# Minibinder variants against a Clostridium cofactor biosynthesis protein

A phenylalanine on one of the target's helices was the landmark of this site, an aromatic ring with a valine, a leucine and several acidic side chains nearby. The target was a dinitrogenase iron-molybdenum cofactor biosynthesis domain-containing protein from Clostridium, and the binder was a helical protein of 90 residues. All structures and binding outcomes here came from a predictive model, and none was measured.

Target sequence: MSYKVAIGTSDGKFVNQHFGKAAQFAIYEVEDKKFNLLEVRENNPACGDNGHQENAMYDSINLLLDCKIVLISMIGVGPDQVLFDKGILSYETSDSIENALQYVSSNIEGKYF

Starting binder: NEEELSDEELRKKVRELLNALSEEYKNSAAFLIRMIGRAAIRKNKGIRERKFRRAKEVYEKLRKKFPKRDRELLEKIYRLQTIAAERAAQ

Co-folded model of the target and the binder:
């Protein structure tokens, strides 16, 4: 069974973008602990542009509705709650994409609290 | 008494309390449980402490919205999850 993971990355190598500042998300498919890059989705960041931050936040979340997991370096409680309510789990990490995906693929069911 | 429970017993009790909540409040309580657990595994002490404080803020907001019976369940959930999280952080 496969699922999609969205990754906040500026360099295609590390999870290094805050959810509110990511200009793009790399979308990976994960199946049987294997993963491959599907596409890169352009995003208009919610943070730092103008007075439309809340609309841009929901636009960013709507961009990711087919994903089960979002990997980013940081996420505020508000966006985190909205993602969670939609069945999307966020994980905060600064690791390489490869290491982060290995961790997620091994712990998909979440045995930690 | 609760501090004598094993990690496995704590997790089981938290799940039982979550399932006992009125359906309307289960998702919010589950989010809080996850926030506390994720805070516990952060290796940087400063980040971990900040995330525990954020989880407490979320808890306080939720308890104001929950009716008395569900609030009592939420209070037990928060207490037990925090005990488990503090053990994991040691």
């Amino acid at each position: 069974m496969s699922y999609k993971v969205a990754i906040g990355t500026s360099d295609g190598k590390f999870v290094n973008q805050h959810f509110g500042k990511a200009a793009q998300f790399a979308i990976y498919e994960v199946e049987d602990k294997k993963f491959n890059l599907l596409e890169v989705r352009e995003n208009n960041p919610a943070c730092g542009d103008n007075g439309h931050q809340e609309n841009a936040m929901y636009d960013s979340i709507n961009l990711l509705l087919d994903c089960k997991i979002v990997l980013i370096s940081m996420i505020g409680v508000g966006p985190d709650q909205v993602l969670f309510d939609k069945g999307i789990l966020s994980y905060e990490t600064s690791d390489s994409i490869e290491n982060a995906l290995q961790y997620v693929s091994s712990n998909i069911e979440g045995k930690y609290f | 008494n609760e501090e004598e429970l094993s990690d496995e017993e704590l997790r089981k009790k938290v799940r039982e309390l979550l399932n006992a909540l009125s359906e309307e409040y289960k998702n919010s309580a589950a989010f809080l449980i996850r926030m506390i657990g994720r805070a516990a595994i952060r290796k940087n002490k400063g980040i971990r402490e900040r995330k525990f404080r954020r989880a407490k803020e979320v808890y306080e907001k939720l308890r104001k919205k929950f009716p008395k019976r569900d609030r009592e369940l939420l209070e037990k959930i928060y207490r037990l999850q925090t005990i488990a999280a503090e053990r994991a952080a040691q």

At the start, binder helix 2 laid Asn27, Ala30, Phe31 and Arg34 against target Phe84, while its Arg38 reached target Asp80 and Ser90. Binder Arg42 and Lys51 formed salt bridges with target Glu92. Each trial mutated the best design so far and was compared with it.

## Binder helix 2 and the surface around target Phe84

In trial 1, Phe31Asn was predicted to bind far worse. The binder's ring had rested against target Val77, Asp80, Gln81 and Phe84, and with asparagine the model found no reliable placement. A small polar amide probably could not cover that largely nonpolar contact surface.

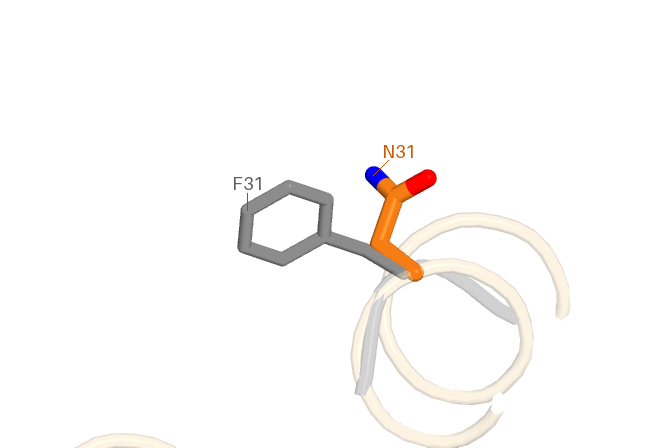
Phe31Asn, with the old binder overlaid on the new pose, the old side chain gray and the new orange; target residues, blue in close-ups, were too distant to draw. Here and below, any dashes link polar atoms that lie close in one sampled model; the discussion ignores those that don't recur across predictions.

Trial 2, Asn27Leu/Arg38Gly, was far less likely to bind, by the model. Binder Asn27 had hydrogen-bonded to target Asp85, and binder Arg38 had paired with target Asp80 and bonded to target Ser90. Neither replacement had a side chain capable of those bonds, but the pose was uncertain and the two effects could not be separated.

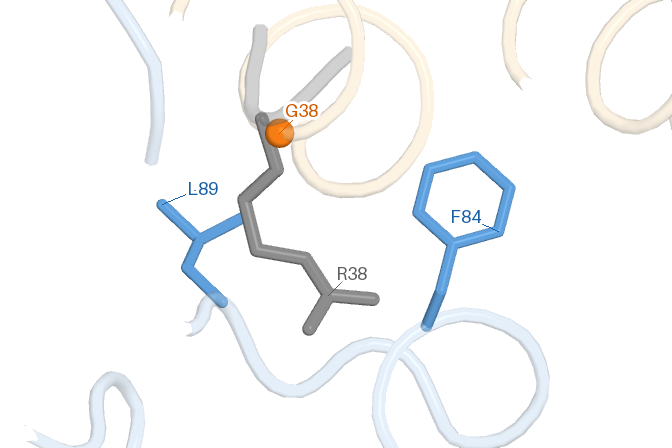
Arg38Gly with target Phe84 and Leu89, the old binder overlaid on the new pose.

With Asn27Tyr in trial 3, the modelled interface deteriorated sharply. Asparagine had both touched target Phe84 and bonded to target Asp85. The much larger tyrosine may not have fitted there, though no trustworthy pose was available to confirm this.

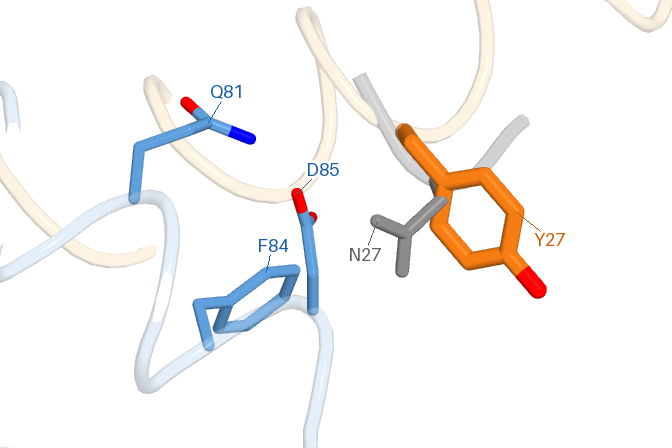
Asn27Tyr beside target Gln81, Phe84 and Asp85.

Arg11Asp/Arg38Glu, trial 4, left predicted binding about the same. Binder Arg11 had only grazed target Phe113. Glu38 gave up the arginine's bonds to target Asp80 and Ser90 and lay against target Tyr91. The binder shifted, bringing its Arg34 onto target Tyr112 and its Ile41 onto target Tyr103, which may have offset the losses.

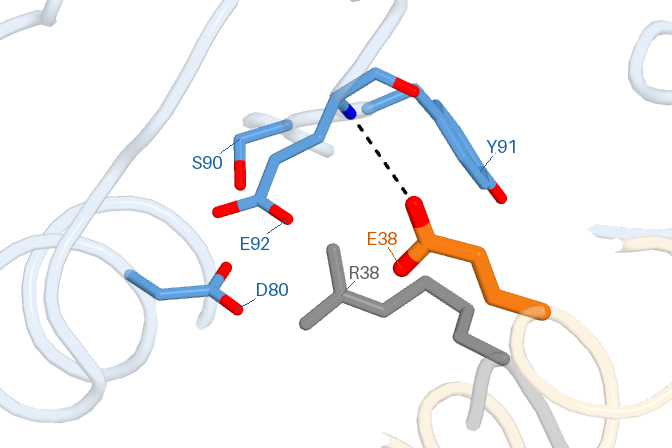
Arg38Glu with target Asp80, Ser90, Tyr91 and Glu92.

## The binder's helical bundle

In trial 5, Ala30Ile/Arg54Glu greatly improved the modelled interface, and both mutations were carried forward. The two positions kept their partners, target Phe84 and Val77 respectively. Elsewhere, binder Leu18 met target Phe113, binder Ile47 met target Met74, and binder Lys51 bonded to the backbone of target Ile75, while binder Asn27 lost its contacts. Extra nonpolar bulk at 30 or less crowding of positive charge on helix 3 could have helped, but this trial isolated neither.

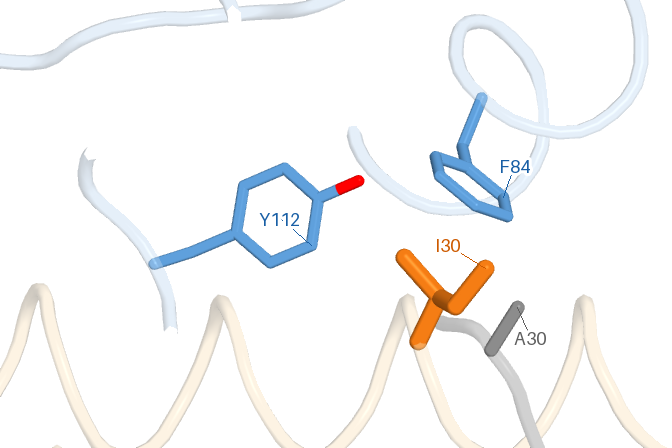
Ala30Ile with target Phe84 and Tyr112.

Trial 6 introduced Arg38Tyr/Gln81Val and was predicted to bind much worse. Tyr38 leaned on target Leu89 and Tyr112 in place of the arginine's polar bonds, and binder Val81 lost the glutamine's hydrogen bond to the backbone of target Tyr112. As the pose moved, binder Arg34 also left target Leu89 and Ser90. The new packing apparently did not repay these losses.

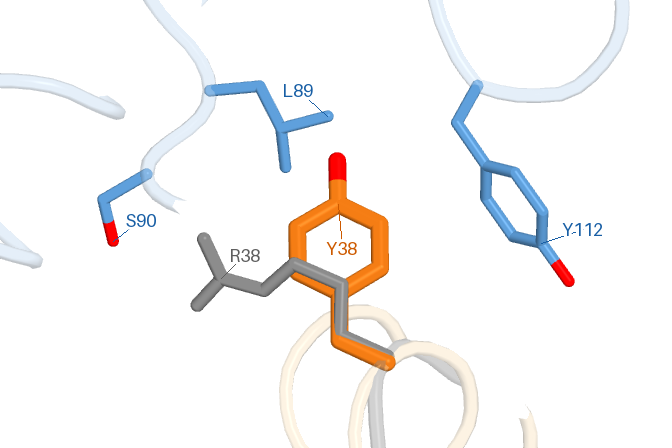
Arg38Tyr with target Leu89, Ser90 and Tyr112, the old binder overlaid on the new pose.

Glu16Arg/Val58Glu made the binder of trial 7 far less likely to bind, by the model. Binder Glu16 had made no consistent contact and Val58 had only brushed target Val77, so direct contacts did not explain why the pose became uncertain. A charge at 58 may have disturbed the bundle's own packing.

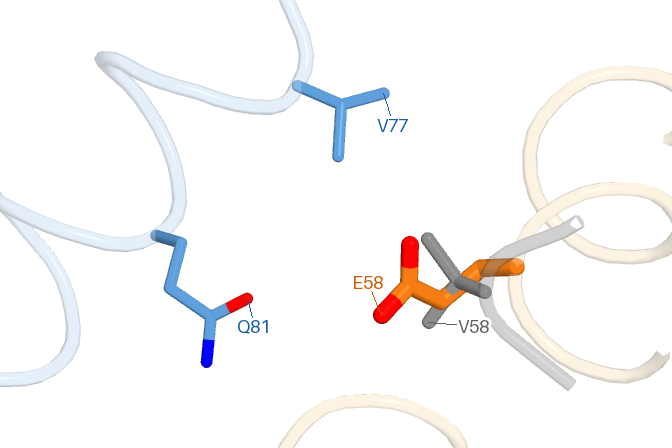
Val58Glu near target Val77 and Gln81.

After Leu18Tyr/Glu54Asp in trial 8, the modelled interface was neither better nor worse, and the pair was not kept. Tyr18 still lay against target Phe113 and Asp54 against target Val77, suggesting some tolerance of size at both binder positions.

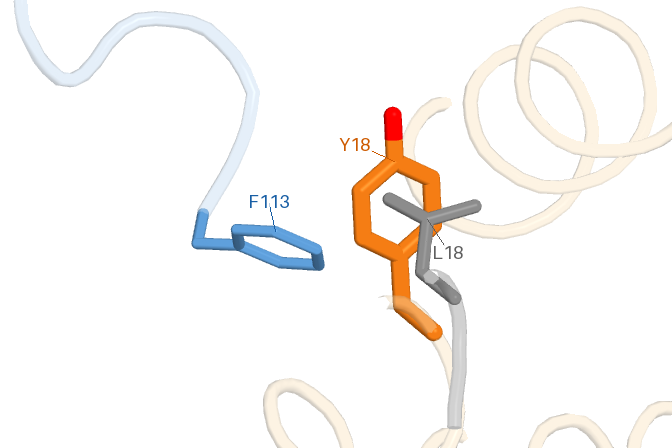
Leu18Tyr beside target Phe113.

## The binder loop and the target strand at Glu92

Trial 9, Arg42Asn, was predicted to bind better and became the best design so far. This loop residue traded a salt bridge with target Glu92 for a hydrogen bond to that residue's backbone and contact with target Tyr91. The pose shifted: binder Lys43 paired with target Asp95, the backbone of binder Ile41 bonded to target Tyr103, and binder Asn27 regained target Asp85, although binder Leu18 and Arg34 lost contacts. The shorter side chain probably let the loop settle closer to the strand.

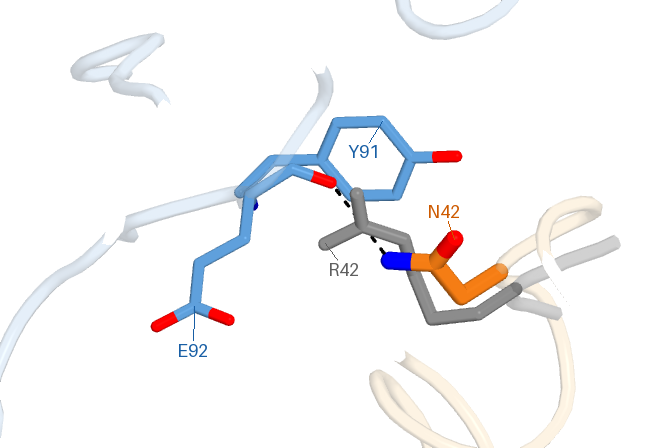
Arg42Asn with target Tyr91 and Glu92, the old binder overlaid on the new pose.

With Ile30Val/Lys51Gln in trial 10, the modelled interface deteriorated greatly. Val30 still touched target Phe84, whereas Gln51 offered target Glu92 only a hydrogen bond where lysine had supplied packing and a salt bridge. Binder Asn42 also left target Tyr91. The lost charge pair was a plausible cause, though it was not tested alone.

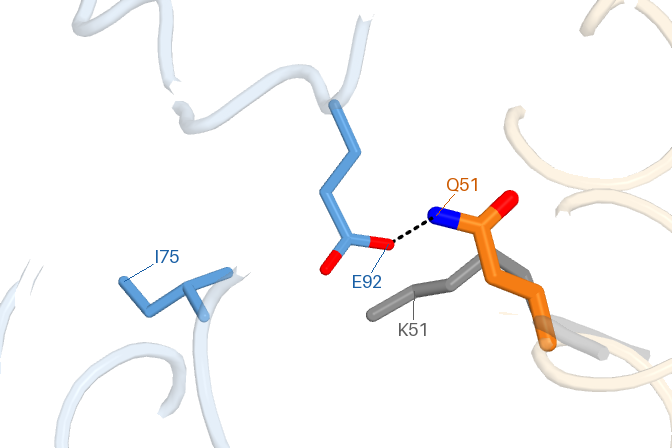
Lys51Gln with target Ile75 and Glu92.

Gly37Ala/Lys43Ser, trial 11, was less likely to bind, by the model. Ala37 reached target Phe113, and Ser43 stayed against target Tyr103 but lost the salt bridge to target Asp95. Binder Ile41 moved from target Tyr112 to Lys111. Either the missing charge or the added methyl group could have been responsible.

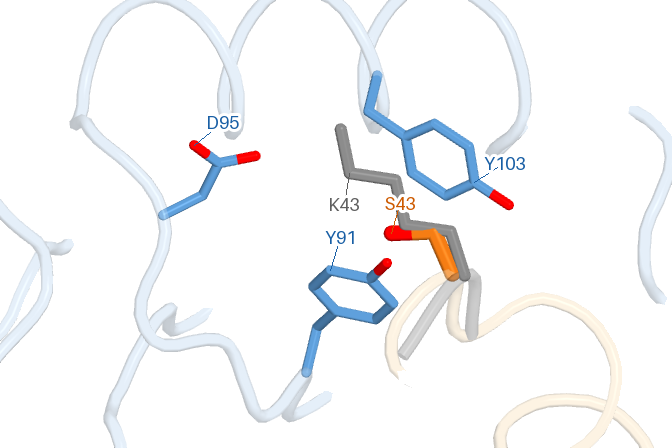
Lys43Ser with target Tyr91, Asp95 and Tyr103.

## Binder helix 2, from target Phe84 to Tyr112

In trial 12, Phe31Trp/Ala84Tyr was predicted to bind far worse. Trp31 retained target Val77, Gln81 and Phe84 but lost Asp80. Binder Ala84 had lightly touched target Tyr112, and its replacement made no lasting contact. These small differences hardly explained the result, though either larger ring might have strained the packing.

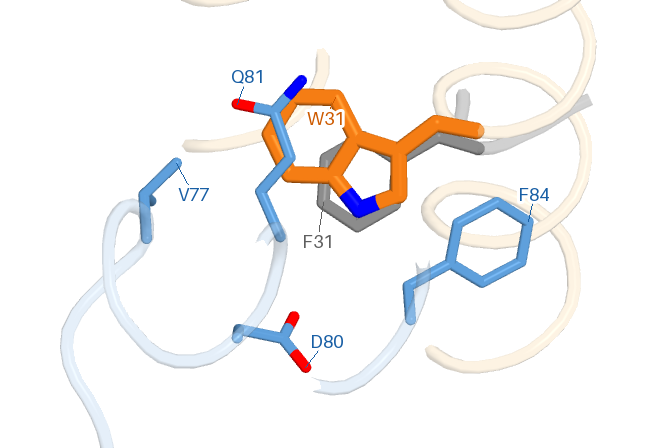
Phe31Trp among target Val77, Asp80, Gln81 and Phe84.

Ile30Ala/Arg34Met improved the modelled interface in trial 13, and both mutations were kept. Position 30 returned to alanine and still touched target Phe84. Met34 gave up the arginine's contacts with target Phe113 and lay across target Phe84 and Leu89. A flexible, uncharged side chain plausibly suited that hydrophobic pair, but the gain could be assigned only to the two mutations together.

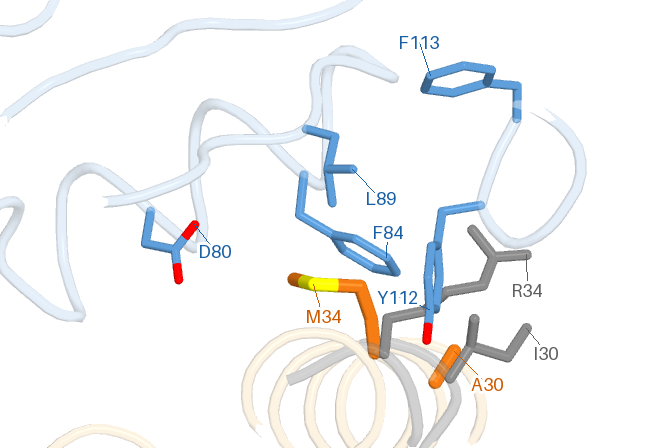
Ile30Ala/Arg34Met with target Asp80, Phe84, Leu89, Tyr112 and Phe113.

Trial 14, Arg38His, was predicted to bind worse. Histidine kept contact with target Leu89 and the backbone of Ser90 but lost the target's Asp80 salt bridge and Ser90 side-chain bond. Binder Met34 also left target Leu89. Shorter and mostly neutral, histidine seemed to replace only part of arginine's role without enough compensation.

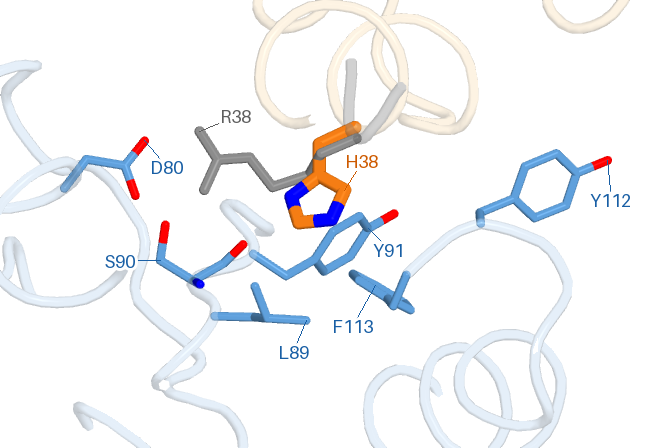
Arg38His with target residues including Asp80, Leu89 and Ser90.

Asn27Trp/Ile41Phe in trial 15 made binding much less likely, by the model. Trp27 kept a hydrogen bond to target Asp85 and added packing on target Phe84, while Phe41 gained target Tyr91 and Asn107 but lost Tyr112. The contacts offered no clear explanation, although the result echoed the earlier tyrosine at binder position 27.

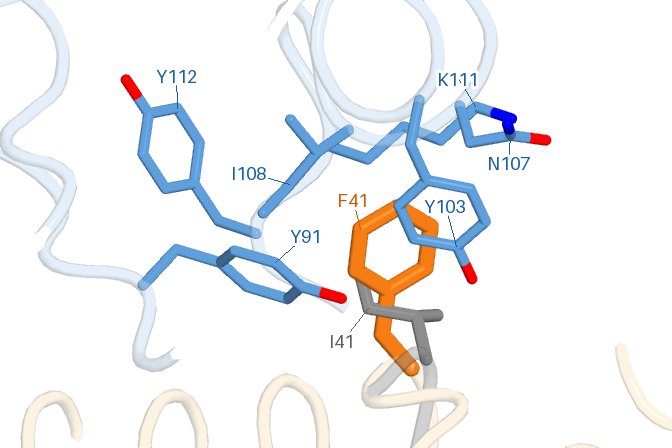
Ile41Phe among target Tyr91, Tyr103, Asn107, Ile108, Lys111 and Tyr112.

In trial 16, Arg38Asn/Ile41Tyr was predicted to bind about as well as the best design so far and was not adopted. Asn38 lost the salt bridge to target Asp80, kept the bond to the target's Ser90 backbone, and bonded to target Tyr112 through its own backbone. Tyr41 lay against target Lys111 and Tyr112. As in trial 4, other contacts may have made up for the arginine.

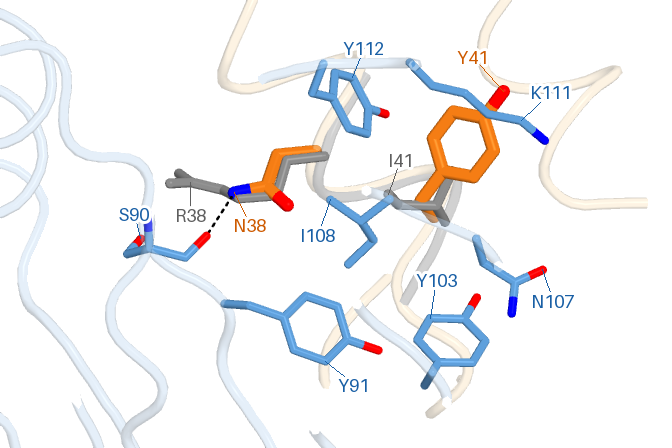
Arg38Asn/Ile41Tyr with target residues including Ser90, Tyr103, Lys111 and Tyr112.

Met34Gln/Lys43Asn, trial 17, made no appreciable difference to predicted binding and was also set aside. Gln34 covered target Phe84 and Leu89 as methionine had, suggesting that similar reach could suffice. Asn43 stayed on target Tyr103 without the bridge to target Asp95, so that bridge appeared dispensable here.

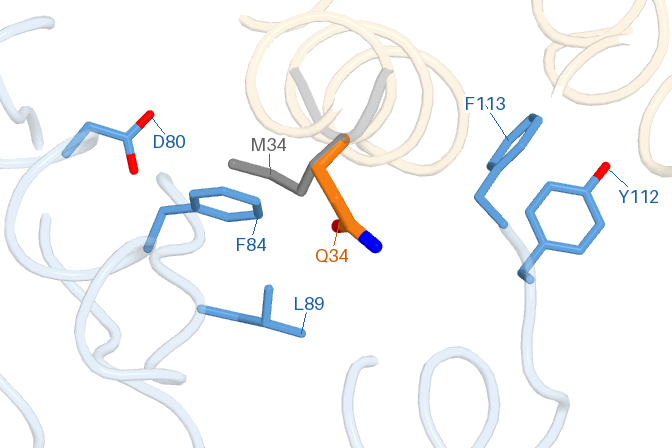
Met34Gln with target Asp80, Phe84, Leu89, Tyr112 and Phe113.

## Binder helix 3 and the target's acidic residues

With Ile47Tyr/Lys51Arg in trial 18, the modelled interface deteriorated. Tyr47 remained against target Glu92 and added a bond to the backbone of target Ser73. Arg51 bridged target Asp80 and Glu92 but no longer packed against the latter. Binder Ile41 lost target Ile108 and binder Asn42 lost target Tyr91, so the added polar bonds may have come at a cost in fit.

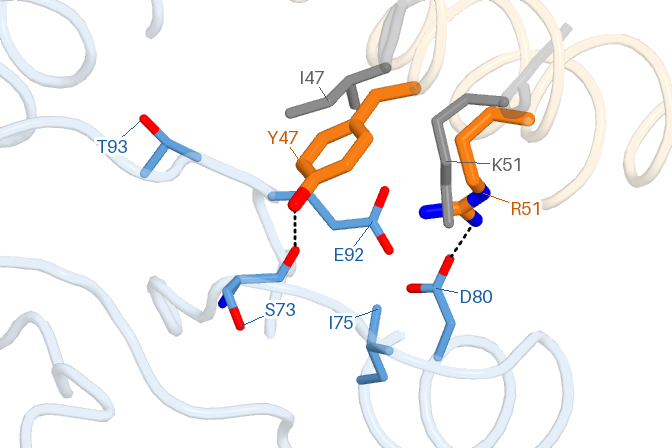
Ile47Tyr/Lys51Arg with target Ser73, Ile75, Asp80, Glu92 and Thr93.

## The whole interface

The best design overall came from trial 13 and differed from the start by Arg34Met/Arg42Asn/Arg54Glu. It was predicted to bind far better than the start, with a confidently modelled interface.

Final binder: NEEELSDEELRKKVRELLNALSEEYKNSAAFLIMMIGRAAINKNKGIRERKFREAKEVYEKLRKKFPKRDRELLEKIYRLQTIAAERAAQ

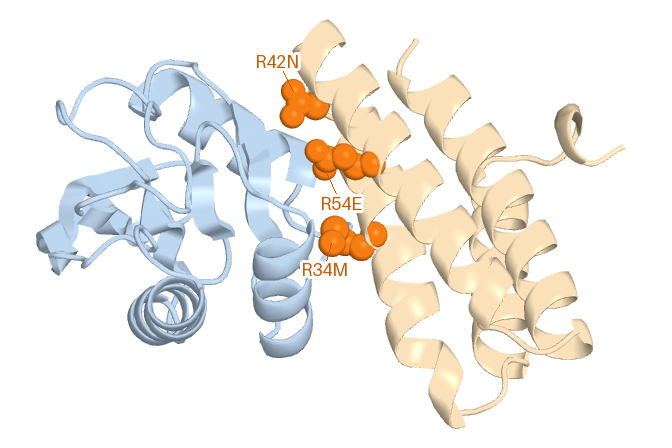
The final complex, with the target pale blue, the binder pale orange and the side chains that differ from the start as orange spheres.

Around target Phe84, the predictions favored phenylalanine at binder position 31, a small hydrogen-bonding residue at 27 facing target Asp85, and an uncharged, flexible methionine or glutamine at 34 reaching target Leu89. Alanine sufficed at 30. Arginine at 38 linked target Asp80 and Ser90, and replacements matched it only in paired mutations that brought new contacts.

Along the target strand, the predictions favored asparagine at binder position 42 against target Tyr91 and the Glu92 backbone, with binder Ile47 and Lys51 meeting target Glu92. The preferred design also placed binder Ile41 against target Ile108 and Tyr112, and an acidic residue at 54 beside target Val77. The predictions disfavored asparagine at 31, large aromatics at 27 and histidine at 38, along with the pairs that put tryptophan at 31, replaced binder Lys51 or charged binder position 58. Extra bulk or extra contacts did not reliably improve predicted binding.